User: The target is antibiotic biosynthesis monooxygenase: MITVSNRIPVHPDHSEAFEKRFQERLGLVDKMDGFIAYRLLRPTKEDQPYVVLTFWESEEKFRAWTSSDEFREQHKKERTLGPEAFTGPVQLEVHEIAQESGATLS

The starting nanobody, numbered sequentially, is: QVKLEESGGGLVQAGRSLRLSCAASEHLDDFLILGWFRQAPGKERESVAVIDDFLGIISYADSVKGRFTISRDNAKKTLYLQMNSLKPEDTAVYYCAASKEYSYSDLSWGQGTQVTVSS

Folding the sequences together gives this model.
Amino acid sequence: MITVSNRIPVHPDHSEAFEKRFQERLGLVDKMDGFIAYRLLRPTKEDQPYVVLTFWESEEKFRAWTSSDEFREQHKKERTLGPEAFTGPVQLEVHEIAQESGATLS
Amino acid sequence: QVKLEESGGGLVQAGRSLRLSCAASEHLDDFLILGWFRQAPGKERESVAVIDDFLGIISYADSVKGRFTISRDNAKKTLYLQMNSLKPEDTAVYYCAASKEYSYSDLSWGQGTQVTVSS
């Protein structure tokens, strides 16, 4: 099981628009083979990014989705927001879950 | 395996404009990441302008926002960087980069084109 984190520095004035439009772009991912869960993390401090956090059975499953015709067709239709909404570059991180404890979040 | 070739660099006076081109061996719609990066002497390579089709985002470095525009022409398999109001601090080698597999750490890179801005 892996996590994929997109760190997205969003201008505070555009946070509501970002959350609304980004949710609309991800509406079909939860039907993909190997998808486990999605979390959108809102920054609690002004200089922190949003994090789009997805959980997958494997990196291979994630990359099979991003390489699929279904993904390509859905994502080529429109842009979410213009560059005025963002304060810097996106960063992408992939991690294996090395340890886990506590109750399952729902 | 994708081949990327930059062109359009050169020496230009501050305040002027320059357009960089990046010819790709494949259709640009096949990539999830398309971008321009630069490296000044003695500095780390930094992102300048990136199209992220996975997230549906176009982003710019703060230092170029409002002056630089990334665009693409799918018919010509070409990525562009329009650089207006150039400053001496924009002097760097500019690289085109792309990825099909949505990885910022596994980008395919061009060989780079030098941009030098004189005051």

Model: The structures here are models, so every effect on binding is a prediction rather than a measurement.

User: What does G56R+S59F do? In the binder's CDR2, Gly56 only grazes target Arg25 and Arg79 to Leu81, while Ser59 brushes Gly88 to Val90.

Model: This mutant scores above the start and becomes the parent sequence. Arg56 lies against target His75 and hydrogen-bonds to Thr80 and the backbones of His75 and Glu78, while Phe59 covers Pro89 and Val90. Both larger side chains probably fill unused space, though neither can take the credit alone.

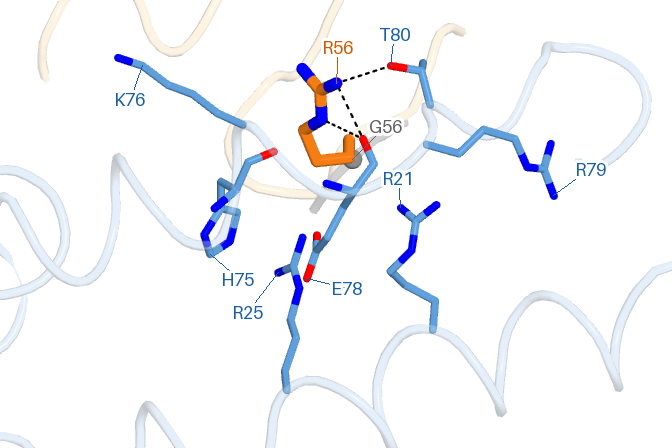
G56R near target His75, Glu78 and Thr80, with the old side chain gray, the new one orange and the target blue. Dashes in these pictures mark polar contacts in a single prediction; the text counts only contacts that most of the models share.

User: What about D30R+I58F+F59Y+Y104T? Asp30 in CDR1 skims target Arg72, Ile58 rests on Thr80, Phe59 on Pro89 and Val90, and Tyr104 in CDR3 on Leu92.

Model: It ranks far lower than the parent sequence. Arg30 and Phe58 add no contacts, Tyr59 shifts from target Val90 toward Gly88, and Thr104 has no steady partner. Lost nonpolar contact may contribute, as may placing a positive charge near target Arg72.

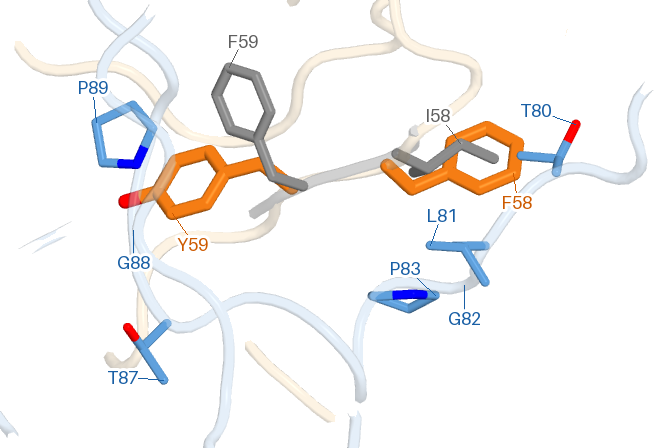
I58F and F59Y beside target Thr80, Leu81, Gly88 and Pro89.

User: And D52L+F54P+L55E+F59Y? Asp52 hardly reaches target Val90, Phe54 sits among Phe62, Trp65, Thr66 and Phe71, Leu55 meets Asn6, Ile8, Phe22 and Val90, and Phe59 covers Pro89 and Val90.

Model: This is a far poorer predicted binder, with no reliable placement on the target. Plausibly, proline constrains the loop and glutamate puts a charge into greasy surroundings.

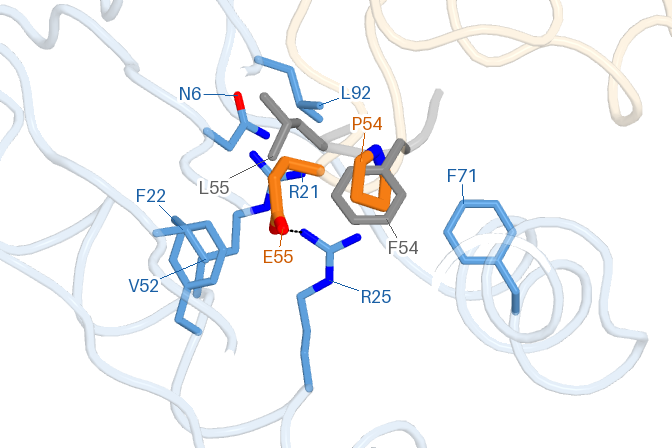
L55E and F54P with target Asn6, Phe22 and Phe71.

User: How does D53R+R56G fare? Asp53 is at the edge of target His75, and Arg56 bonds along the stretch from His75 to Leu81.

Model: It underperforms badly in silico, and its position on the target is uncertain. Losing the arginine's hydrogen bonds is a likely cause, although D53R is not tested separately.

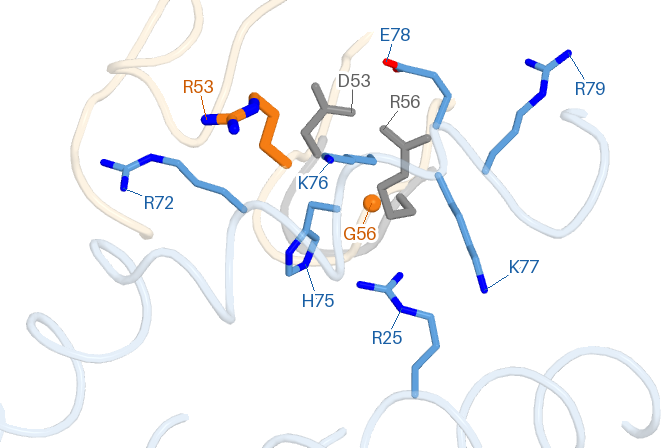
R56G and D53R near target His75, Glu78 and Arg79.

User: Take F54S+S103Y. Phe54 occupies the target's aromatic pocket of Phe62, Trp65 and Phe71, while Ser103 in CDR3 grazes Arg63 and Leu92.

Model: The mutant scores far below the parent sequence. Tyr103 reaches target Glu59, Leu92 and Val94, but Ser54 keeps only a backbone hydrogen bond to His75. Serine is probably too small and polar for the pocket.

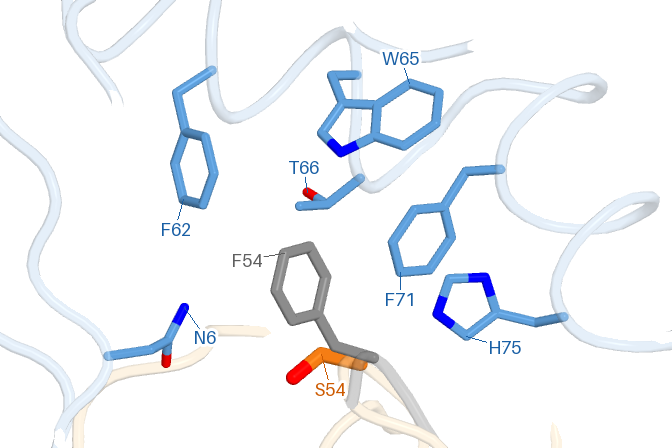
F54S among target Phe62, Trp65, Thr66 and Phe71.

User: What happens with D52Y+S103Y? Asp52 has only slight contact with target Val90, and Ser103 with Arg63 and Leu92.

Model: It ranks lower. Tyr52 lies over target Pro89 and Val90 and hydrogen-bonds to the Val90 backbone, and Tyr103 touches Val94. However, binder Phe54 loses target Phe62, Trp65 and Thr66, suggesting that the added bulk disturbs its seating.

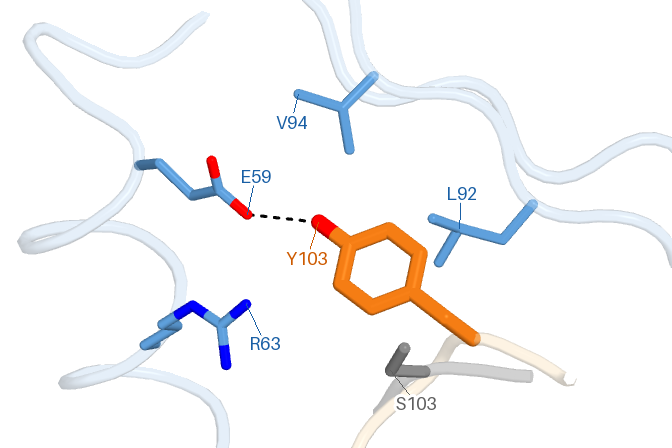
S103Y near target Arg63, Leu92 and Val94.

User: And D52Y+L55V? Asp52 skims target Val90, and Leu55 nestles against Asn6, Ile8, Phe22 and Val90.

Model: This too is a poorer predicted binder. Tyr52 makes the same contacts as before, but Val55 lets go of target Val90, and binder Arg56 loses hydrogen bonds to Arg21, Thr80 and Leu81. Those losses may outweigh the tyrosine's gain.

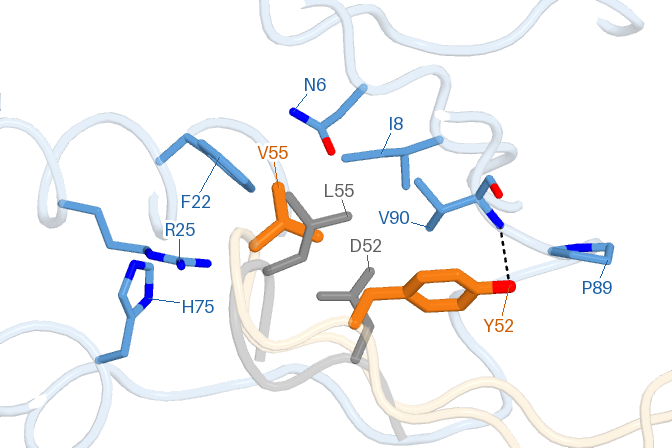
L55V and D52Y beside target Ile8, Phe22, Pro89 and Val90.

User: What of F54S+L55V? Phe54 fills the aromatic pocket, and Leu55 the neighboring patch around target Ile8 and Phe22.

Model: It ranks far lower, and no dependable bound arrangement emerges. Shrinking both residues probably removes too much hydrophobic surface, consistent with the other Ser54 mutant.

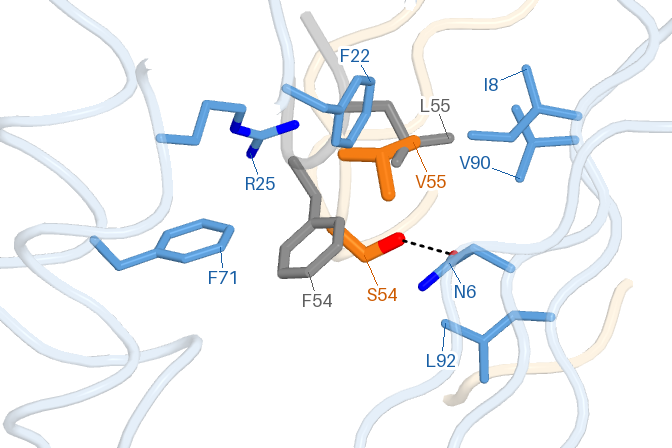
L55V and F54S near target Ile8, Phe22 and Phe71.

User: Consider D52Y+L55V+Y102G+S103Y. Asp52 grazes target Val90, Leu55 covers the Ile8 patch, and Ser103 brushes Arg63 and Leu92. Tyr102 hydrogen-bonds to Asn6 and leans on Phe62 and Leu92.

Model: This mutant outperforms the parent sequence in silico and replaces it. Tyr52 grips target Pro89 and Val90, Val55 touches Asn6, Ile8 and Val90, and Tyr103 hydrogen-bonds to Arg63 while resting on Leu92, which Gly102 only skims. D52Y scores below the same parent when paired with just L55V or S103Y, so context matters. Removing the ring at 102 may make room for the new tyrosines, but that change is not isolated.

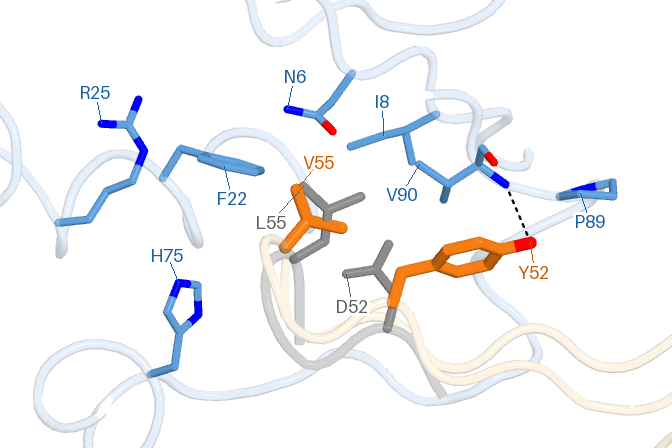
L55V and D52Y with target Asn6, Ile8, Pro89 and Val90.

User: What does D53R+F54L do? Asp53 lightly touches target Phe71 and His75, and Phe54 now contacts Asn6, Phe71, Val90 and Leu92.

Model: It is a better predicted binder and becomes the parent sequence. Leu54 meets target Phe62, Trp65, Phe71 and Leu92, and its backbone hydrogen-bonds to His75, while Arg53 stays peripheral. Flexible leucine may fit the pocket better in this setting, though Arg53 could also contribute.

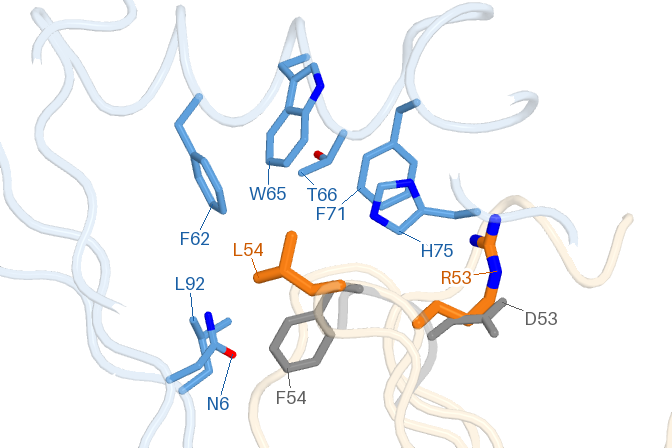
F54L and D53R near target Phe62, Trp65, Phe71 and His75.

User: How about Y52G+L54V? Tyr52 holds target Pro89 and Val90, and Leu54 sits in the aromatic pocket.

Model: The pair scores below the parent sequence. Gly52 scarcely reaches target Val90, and Val54 touches Asn6 and Phe62 but loses Trp65, Phe71 and Leu92. Binder Asp30 also loses a salt bridge to target Arg72. Both replacements appear too short for their sites.

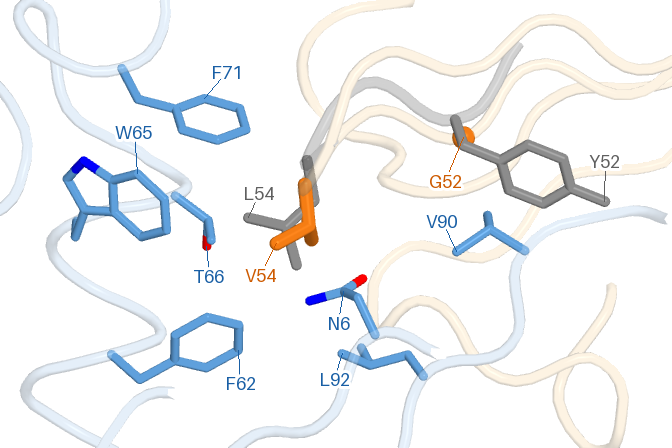
L54V and Y52G beside target Phe62, Trp65, Phe71 and Val90.

User: And R53L+V55Y+R56S+Y103E? Arg53 skims target Phe71, Arg72 and His75, and Val55 contacts Asn6, Ile8 and Phe22. Arg56 lies along His75, Lys77 and Arg79, close to the like-charged Arg25, while Tyr103 engages Arg63 and Leu92.

Model: It underperforms in silico. Leu53 makes a backbone hydrogen bond to target His75, Ser56 bonds to Glu78, and Glu103 forms a salt bridge with Arg63 but gives up Leu92. Tyr55 reaches target Arg25 and Val52 while losing Ile8. Its bulk may displace its neighbors, since binder Tyr52 leaves Pro89 and Leu54 leaves Phe62.

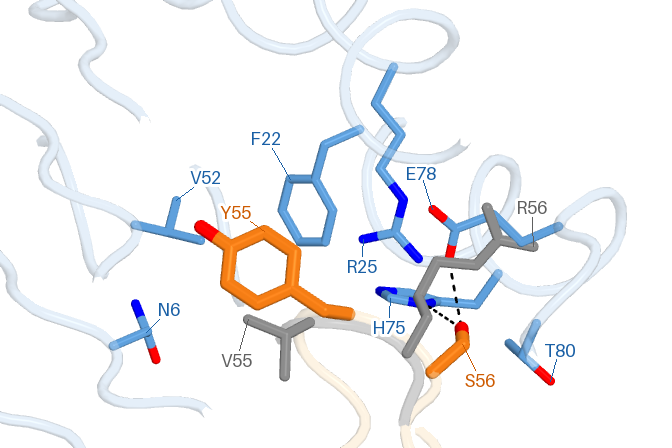
V55Y and R56S near target Phe22, Arg25, Val52 and Glu78.

User: What about R53Y+Y104W? Arg53 remains at the rim by target Phe71 and His75. Tyr104 lies against Val90 and Gln91 and hydrogen-bonds to the Val90 backbone.

Model: The mutant ranks lower. Tyr53 gains contact with target Phe71 and His75, and Trp104 keeps the hydrogen bond but moves onto Pro89. The contacts do not clearly explain the drop.

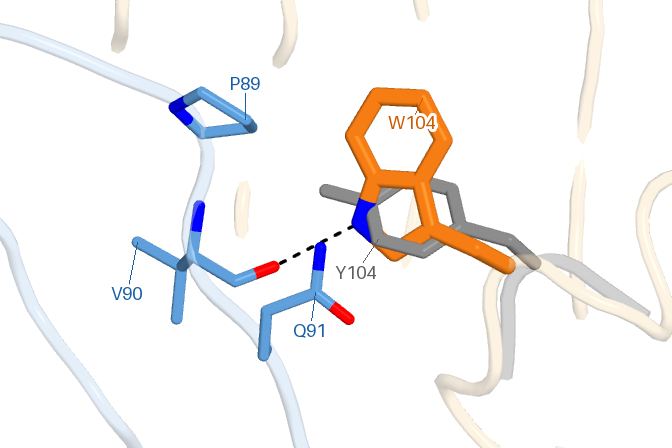
Y104W beside target Pro89, Val90 and Gln91.

User: How does V55I+E101A compare? Val55 touches target Asn6, Ile8 and Phe22, and Glu101 in CDR3 rests against Arg63, bonding to it through its own backbone.

Model: It scores about level with the parent sequence, which is retained. Ile55 adds target Val90 and a backbone hydrogen bond to Arg79, while Ala101 keeps only the backbone bond to Arg63. Either both changes are tolerated or their effects cancel.

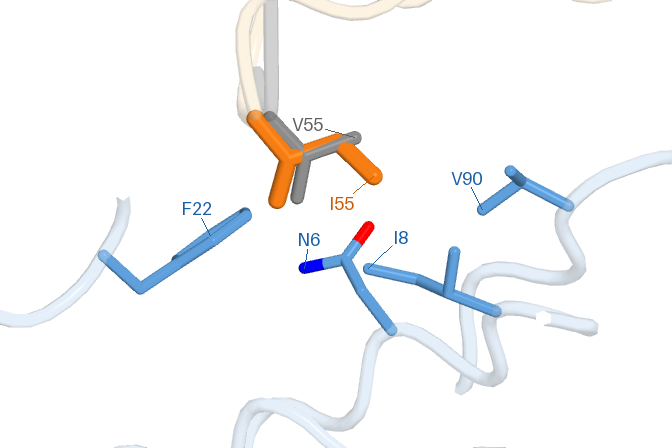
V55I among target Asn6, Ile8, Phe22 and Val90.

User: And Y52L+Y104W? Both tyrosines hydrogen-bond to the backbone of target Val90, with Tyr52 also covering Pro89 and Tyr104 touching Gln91.

Model: This is a poorer predicted binder. Leu52 retains contact with target Val90 but loses Pro89 and the hydrogen bond, and Trp104 again shifts to Pro89. Both Trp104 mutants rank lower, hinting that tyrosine fits better, though each carries another change.

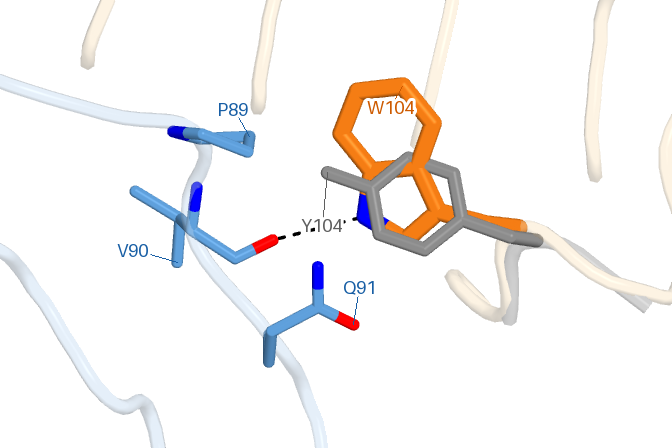
Y104W with target Pro89, Val90 and Gln91.

User: What does Y52P+R53T do? Tyr52 spans target Pro89 and Val90, and Arg53 brushes Phe71, Arg72 and His75.

Model: It scores far below the parent sequence. Pro52 touches only target Val90, Thr53 stays marginal, and binder Tyr104 loses its close fit against Val90. Proline cannot supply tyrosine's hydrogen bond and may distort CDR2.

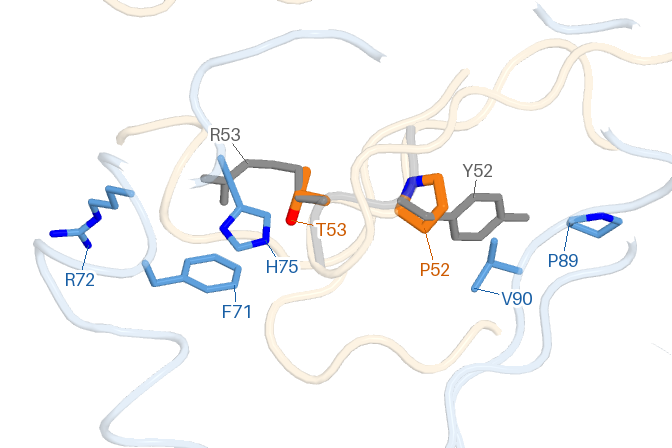
Y52P and R53T near target Phe71, His75, Pro89 and Val90.

User: Which design is best overall, and what does this target want?

Model: The best carries D52Y+D53R+F54L+L55V+G56R+S59F+Y102G+S103Y. It ranks far higher than the start, with a confidently modeled interface.

Its sequence is: QVKLEESGGGLVQAGRSLRLSCAASEHLDDFLILGWFRQAPGKERESVAVIYRLVRIIFYADSVKGRFTISRDNAKKTLYLQMNSLKPEDTAVYYCAASKEGYYSDLSWGQGTQVTVSS

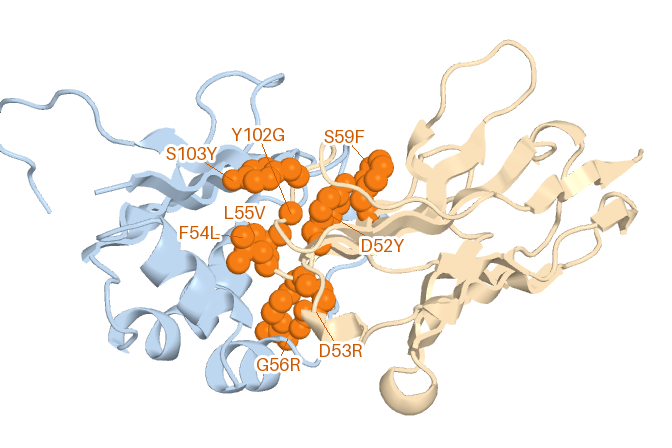
The final complex, with the target pale blue, the binder pale orange and side chains that differ from the start as orange spheres.

The predictions favor a hydrophobic CDR2 core edged with hydrogen bonds. Binder position 54 wants a sizable nonpolar side chain, leucine in the best design, against target Phe62, Trp65 and Phe71. Position 55 suits valine or isoleucine against Ile8 and Phe22, beside binder Ile57. Arginine at 56 follows the target from His75 to Arg79.

Aromatic residues at binder positions 52, 59 and 104 cover target Gly88 to Gln91, with both tyrosines bonding to the Val90 backbone. Tyr103 engages target Arg63 and Leu92, and the tyrosines at 52 and 103 are favored in the combination that includes Gly102.

The predictions disfavor mutants with proline at 52 or 54, small residues at 54 or 56, glutamate or tyrosine at 55, or a replacement for Tyr52 or Tyr104 once both are present. Because every mutant combines changes, these preferences are inferences that depend on the neighboring residues.